The target is a limonene-1,2-epoxide hydrolase domain-containing protein from Actinomycetes, and the sequence shown may be just one domain of it.

Target sequence: MSHITIVENFFKRWSVSYDELTASFTDTFTAETPWLAAPVVPETHGPAEAIALLEQFRAGYNLATIQVHIKRIGQTGDVVWTERVDDVKDADGNLVVSIPVAGVLTLNDDGKITSYRDYCDLQELQAKAAA

The binder is an 84-residue minibinder that starts as: QNRKAVLAFVLILQVHRQKNAFLRAVARGEEPEAEGLSPLEAEMVFIERMRKKAREEVKDEEKRRALLEVLDVMERQNRERQAQ

Structure prediction before any mutation:
Amino acid sequence: MSHITIVENFFKRWSVSYDELTASFTDTFTAETPWLAAPVVPETHGPAEAIALLEQFRAGYNLATIQVHIKRIGQTGDVVWTERVDDVKDADGNLVVSIPVAGVLTLNDDGKITSYRDYCDLQELQAKAAA
Amino acid sequence: QNRKAVLAFVLILQVHRQKNAFLRAVARGEEPEAEGLSPLEAEMVFIERMRKKAREEVKDEEKRRALLEVLDVMERQNRERQAQ
């Protein structure tokens, strides 16, 4: 399976809910393997930190899912580049915020994600929070 | 409504970004208050600093309350991880 297909499938299963996030990772994920790194999204090391961040969203205000719309996707070496819009939704399916994101994922030879960086406009997010 | 949820979303991102920068500074030996502490223990130092800032410096009541709630959840998660 190509790295592009792996990343496309990952985003289809992406969820804010803890149970769905756990189902998206294999039992072979370890705390020593970097899963997520993003200059705008807080840098996390290992699945436990990523789950803790997502649990904050659930615990704070009932956010249930992130629906990812991939606009463009490409690959350079082991790196997959994405241009996306991430729709954050509550448990009733209402759109909370729509976030344009440029994201970069590096995969190893086994098709596991070793690093993940998301870039977005923090000033625009802060402006939406103030409106 | 959506404004409160977007505020919380932005605050969570900002607070966790600051926590990670703090923990990196601890790892570089740049935070004397956290010297010799594990990363989970050092995180509690960060949480208490941010609580003090929230109470003393954040004048907007809604933002202050939301920030304190983020920090309360972080502390709960930290305590659960320390117990493991």
């Amino acid at each position: 399976m190509s790295h592009i297909t792996i990343v496309e499938n990952f985003f289809k299963r992406w969820s804010v809910s803890y149970d769905e996030l756990t189902a998206s990772f294999t039992d072979t994920f370890t705390a020593e393997t970097p899963w997520l790194a993003a200059p705008v999204v807080p840098e996390t090391h290992g699945p436990a930190e990523a789950i803790a961040l997502l649990e904050q969203f659930r615990a704070g205000y009932n956010l249930a899912t992130i629906q990812v719309h991939i606009k463009r996707i490409g690959q350079t070496g082991d790196v997959v580049w994405t241009e996306r819009v991430d729709d954050v939704k509550d448990a009733d399916g209402n759109l909370v915020v729509s976030i344009p994101v440029a994201g970069v994922l590096t995969l190893n030879d086994d098709g596991k994600i070793t690093s993940y960086r998301d870039y977005c406009d923090l000033q625009e997010l802060q402006a939406k929070a103030a409106a | 409504q959506n404004r409160k949820a977007v505020l919380a979303f932005v605050l969570i991102l900002q607070v966790h970004r600051q926590k990670n920068a703090f923990l990196r500074a601890v790892a570089r030996g740049e935070e004397p208050e956290a010297e010799g502490l594990s990363p989970l223990e050092a995180e509690m130092v960060f949480i208490e600093r941010m609580r003090k800032k929230a109470r003393e410096e954040v004048k907007d009541e809604e933002k202050r309350r939301a920030l304190l709630e983020v920090l309360d959840v972080m502390e709960r998660q930290n305590r659960e991880r320390q117990a493991q």

The site takes in a target helix running through A52 to G60, another through L122 to A130, a strand carrying V96 and V97, and a loop around V40 to P42. All structures and binding effects here are model predictions, and experiments might show something different. Each trial makes one or more swaps in the parent sequence, the best binder so far. Swapped residues are always the binder's, and the residues they touch are the target's.

What does V10S+I12Y do? Both positions lie in the binder's first helix, with no contacts to assign because the starting design has no reliable placement on the target. The pair is computed to be unfavorable. A polar serine and a bulky tyrosine leave the placement uncertain, so contacts cannot explain the result.

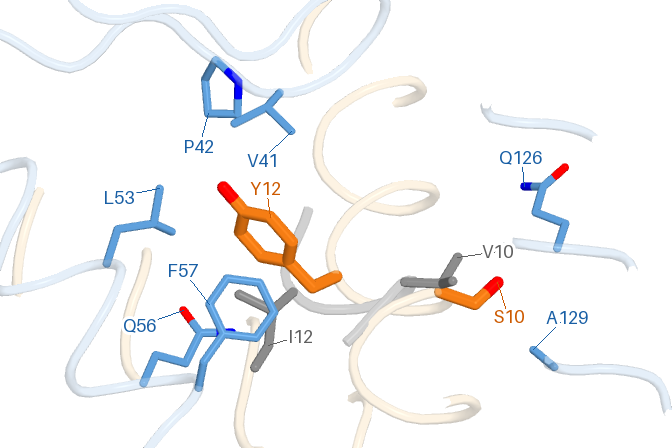
V10S+I12Y near target Q56, F57 and Q126, with old side chains in gray, new ones in orange and target residues in blue. Only one of the repeated predictions is pictured each time, with dashes for its possible hydrogen bonds; the text goes by what most predictions agree on, which may be fewer bonds.

How about I12E+R76E, which puts acids in the first and third helices, where neither old residue has a known partner? The modelled interaction gets weaker. The binder remains unplaced, and the two effects cannot be separated.

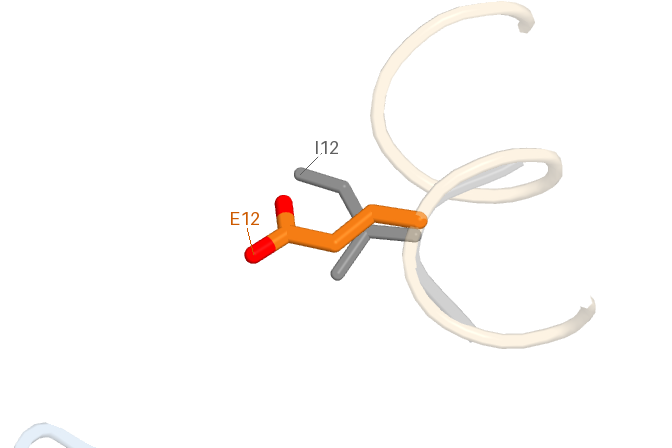
I12E with the old binder laid onto the new pose, and no target residue near enough to draw.

What happens with L13V+N20Q, shortening one first-helix side chain and lengthening another, both without established contacts? This is computed to be unfavorable, with no dependable pose to show why.

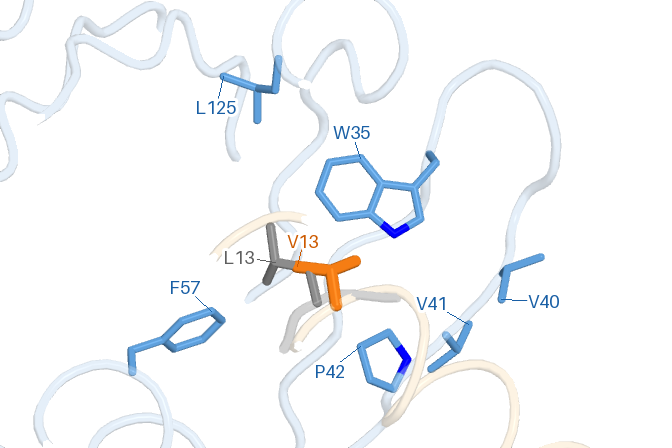
L13V beside target V40, V41, P42 and F57.

Does R3K+Q18E matter? Neither of these first-helix residues has a defined partner. The modelled interaction is essentially unchanged. Exchanging one base for another and an amide for an acid leaves the pose unresolved, and the parent sequence stays.

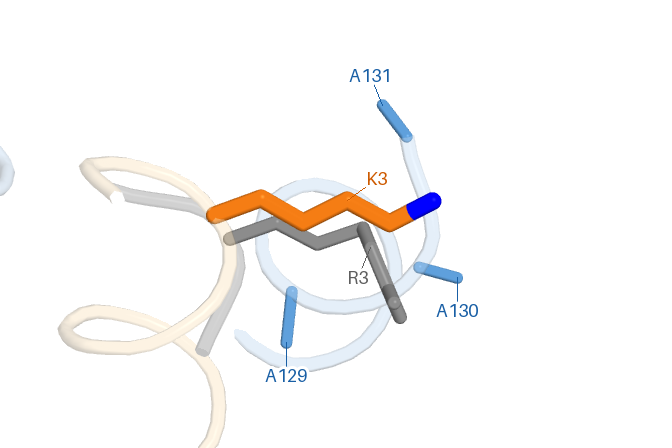
R3K beside target A129, A130 and A131.

What comes of I12R+R17I, in which two first-helix residues without known contacts trade places? The modelled interaction weakens. The composition is the same, but no trustworthy placement emerges to explain the difference.

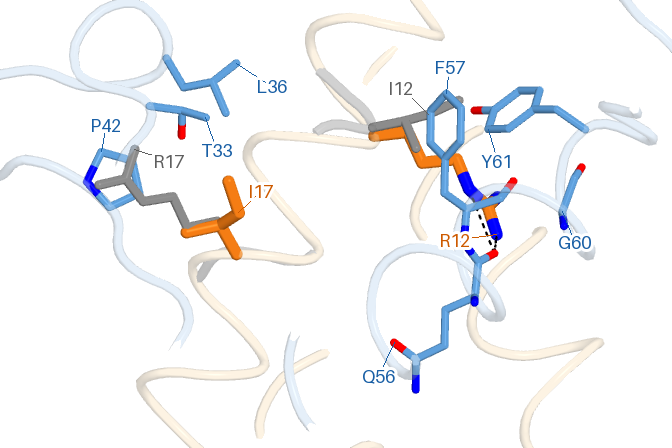
I12R+R17I near target P42, Q56 and F57, with the old binder laid onto the new pose.

How does I12W fare, putting a large aromatic ring where isoleucine has no assigned partner? It is computed to be unfavorable. The pose is still uncertain, though added bulk here evidently does not help.

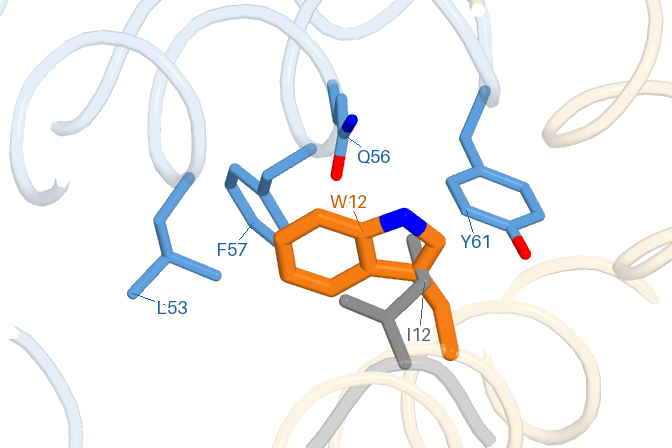
I12W near target L53, Q56, F57 and Y61.

And A8W, about a helical turn earlier, where alanine likewise has no known contact? The swap is computed to be favorable and enters the parent sequence. The binder now has a defined pose, with W8 lying against target F57 and G60 and hydrogen bonding to the backbone of Q56 and F57. Glycine has no side chain, so G60 probably leaves room for the broad ring, whose NH can reach backbone oxygens.

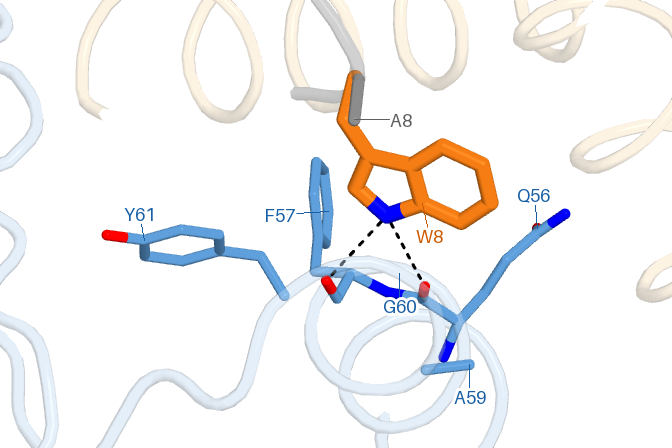
A8W beside target Q56, F57, A59, G60 and Y61.

What is the effect of I12Q+L13I? Binder I12 rests on target Q56 and F57, while L13 touches P42, F57 and L122. The modelled interaction gets much weaker, and the defined pose disappears. A polar amide and a differently branched side chain may disrupt the nonpolar cover over F57, though either could be responsible.

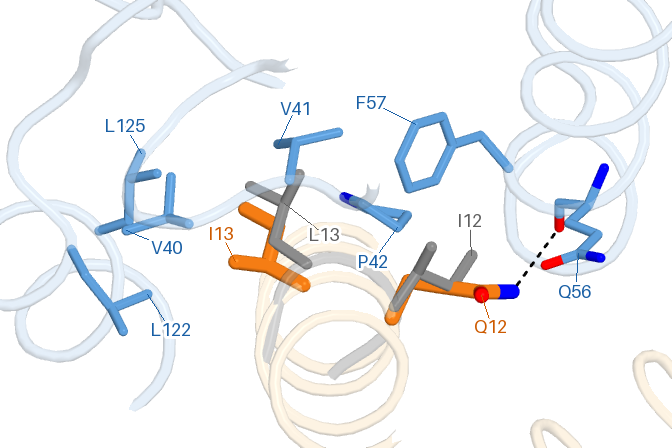
I12Q+L13I among target P42, Q56, F57 and L122.

What follows from Q1Y+N20A? Q1, at the binder's tip, only grazes target Y61, and N20 brushes P42 and E43. The modelled interaction gets stronger, and both swaps are kept. Y1 lies against K128 and hydrogen bonds to its backbone, while A20 just skims E43. Binder N2 gains a backbone-to-backbone hydrogen bond with V96, and R3 bonds to the backbone of A129 and touches A131. A better-secured N-terminus is a plausible reason, but neither swap is tested alone.

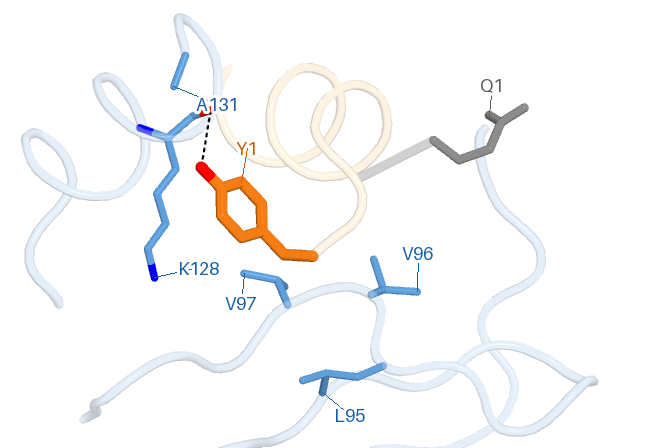
Q1Y near target V96, V97 and K128, with the old binder laid onto the new pose.

How does the binder take R3K+L13F? R3 has its contacts with target A129 and A131, and L13 sits against P42, F57 and L122. The combination is computed to be unfavorable. K3 bonds to the backbone of A131 instead, and F13 touches V40, F57, L122 and L125. Binder Y1 loses its bond to K128 and L7 leaves A129, suggesting that the helix shifts despite the ring's new neighbors.

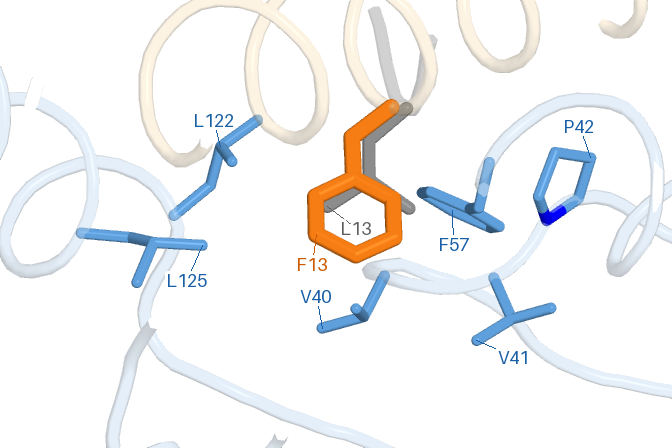
L13F among target V40, F57, L122 and L125.

Does Q14N make a difference, when this first-helix glutamine only brushes target L122 and Q126? The modelled interaction gets weaker. N14 brushes the same residues, so contacts offer no explanation. Asparagine's poorer fit to helices may contribute.

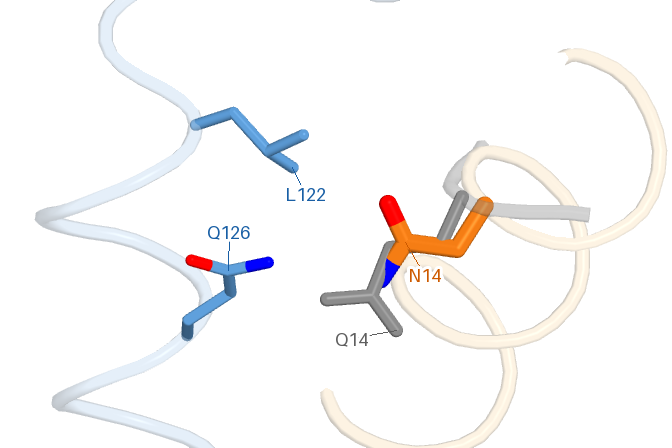
Q14N near target L122 and Q126.

What about Y1Q+W8K? Y1 holds target K128, while W8 spans F57, A59, G60 and Y61 and bonds to the backbone of Q56 and F57. This is computed to be strongly unfavorable. Q1 makes only glancing contacts, K8 packs on and bonds to G60 alone, and binder R3 loses its bond to A129. A flexible lysine probably cannot replace a flat ring, although the tyrosine is removed too.

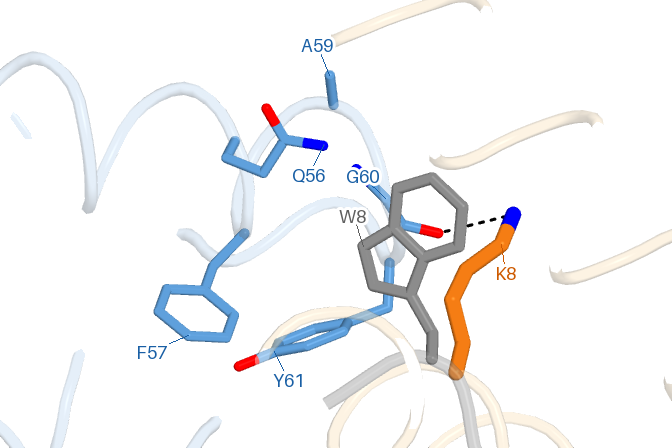
W8K beside target F57, G60 and Y61.

Where does F9M+K59E lead? F9, in the first helix, contacts target F57, V88, V96 and V97, whereas the binder's loop residue K59 has no lasting partner. The modelled interaction gets much stronger, and both swaps join the parent sequence. M9 touches just F57 and V97, and E59 stays out of steady contact. Binder L13 moves from P42 to V41, A20 settles on P42, and Q77 takes over from V70 in hydrogen bonding to Q56. Flexible methionine may let the helix seat better, but the charge reversal could also contribute.

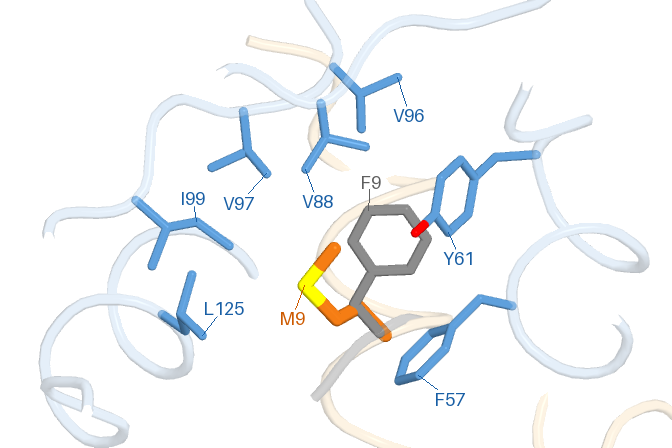
F9M among target F57, V88, V96 and V97.

What does W8A do to this parent sequence, where the ring covers target F57, A59, G60 and Y61? The swap is computed to be highly unfavorable. A8 touches only Y61, and the backbone bonds to Q56 and F57 vanish. Binder Y1, L13 and A20 also lose contacts, which suggests that tryptophan positions the whole helix.

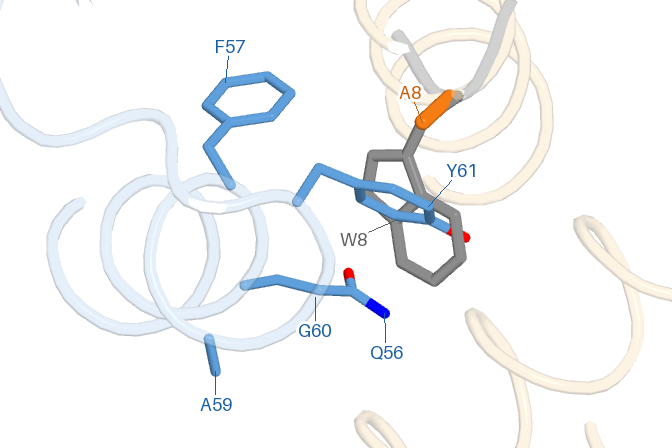
W8A beside target Q56, F57, G60 and Y61.

How much does I12V change, trimming one carbon from a side chain on target Q56 and F57? The modelled interaction becomes far weaker. V12 keeps both partners, but the binder loses L13 on V41, A20 on P42 and the Q77 bond to Q56. Since tryptophan also fared poorly here, the position seems to need a close match in size and shape.

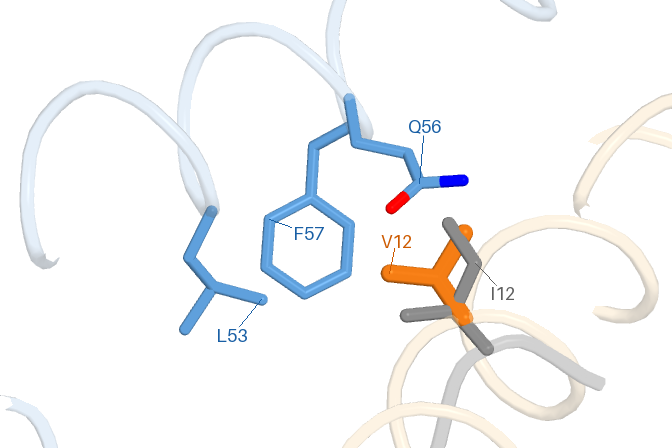
I12V beside target L53, Q56 and F57.

What results from Q14E, which adds a charge where glutamine lightly touches target Q126? It is computed to be unfavorable. E14 has no steady partner, and binder Y1 loses its bond to K128 while gaining contact with V97. Glutamate suits helices, so helix preference cannot explain both swaps here, and the cause remains unclear.

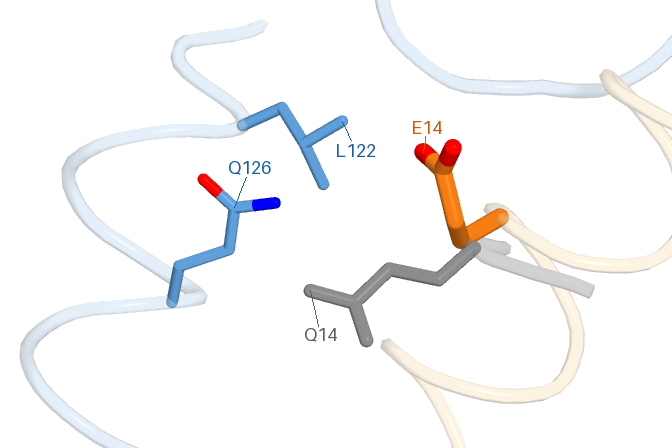
Q14E near target L122 and Q126.

How do W8A+I12V behave together, shrinking two residues that both lie on target F57? The modelled interaction is much weaker, as with each alone. A8 touches only G60 and Y61, and V12 stays on Q56 and F57, while binder A20 leaves P42 and Q77 leaves Q56. Neither smaller side chain appears to compensate for the other.

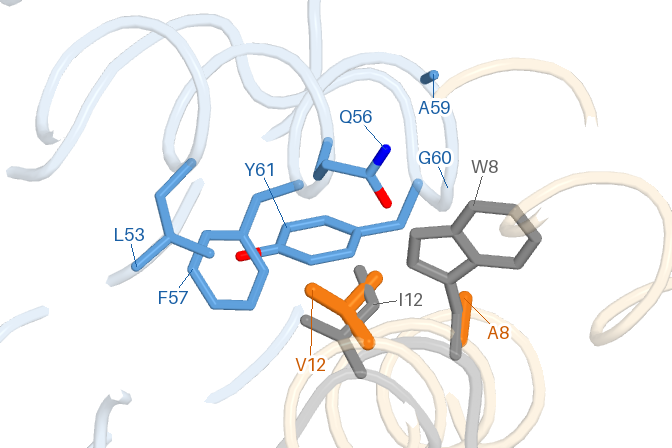
W8A+I12V near target Q56, F57, G60 and Y61.

What does L13V do alone, now that leucine bridges target V41 and F57? It is computed to be unfavorable. V13 touches V40 and L122 instead, and binder A20 loses P42. Valine probably lacks the reach, and the earlier pairs containing isoleucine or phenylalanine hint that leucine's shape matters too.

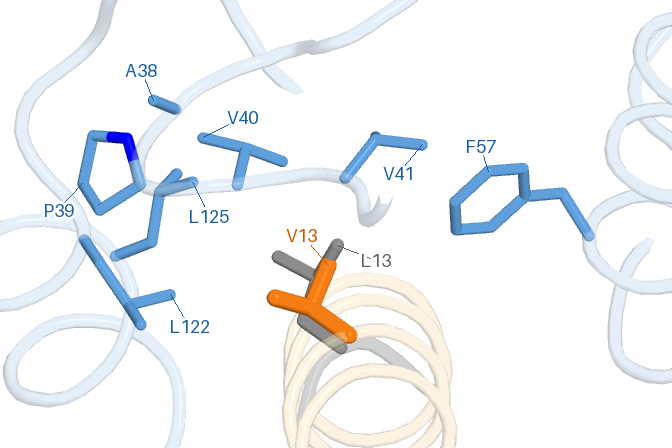
L13V among target V40, V41, F57 and L122.

The best design overall carries Q1Y+A8W+F9M+N20A+K59E. Its modelled interaction is far stronger than the starting design's, and its interface is predicted with confidence.

Final sequence: YNRKAVLWMVLILQVHRQKAAFLRAVARGEEPEAEGLSPLEAEMVFIERMRKKAREEVEDEEKRRALLEVLDVMERQNRERQAQ

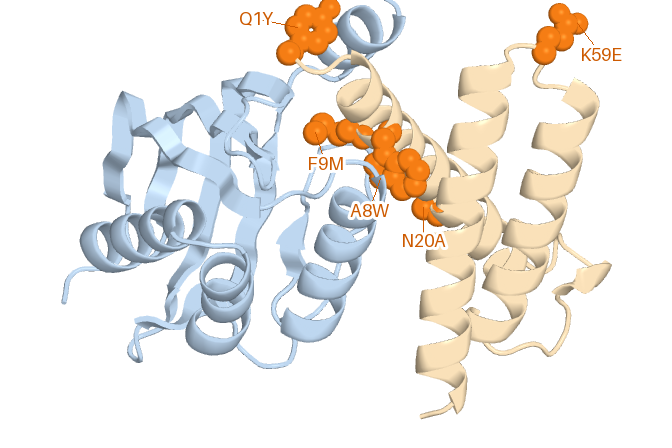
The final complex, with the target in pale blue, the binder in pale orange and side chains that differ from the start as orange spheres.

Against this target, the predictions favor a helix with a closely fitted nonpolar face around target F57. The best-supported choices in the binder are tryptophan at 8, for broad packing and backbone hydrogen bonds, isoleucine at 12 against Q56 and F57, and leucine at 13 to reach V41 and F57. Flexible methionine at 9, tyrosine at 1, small alanine at 20 and glutamate at 59 are favored only as members of pairs.

Around that core, binder N2 and R3 bond to the target backbone, V6 and V10 cover L125, and H16 and Q77 supply polar partners for Q56, though none of these is tested alone. The predictions argue against shrinking positions 8, 12 or 13, adding aromatic bulk at 12, and replacing Q14 with asparagine or glutamate. Polar or charged residues at 8 and 12 also fare poorly, although they appear only alongside other swaps.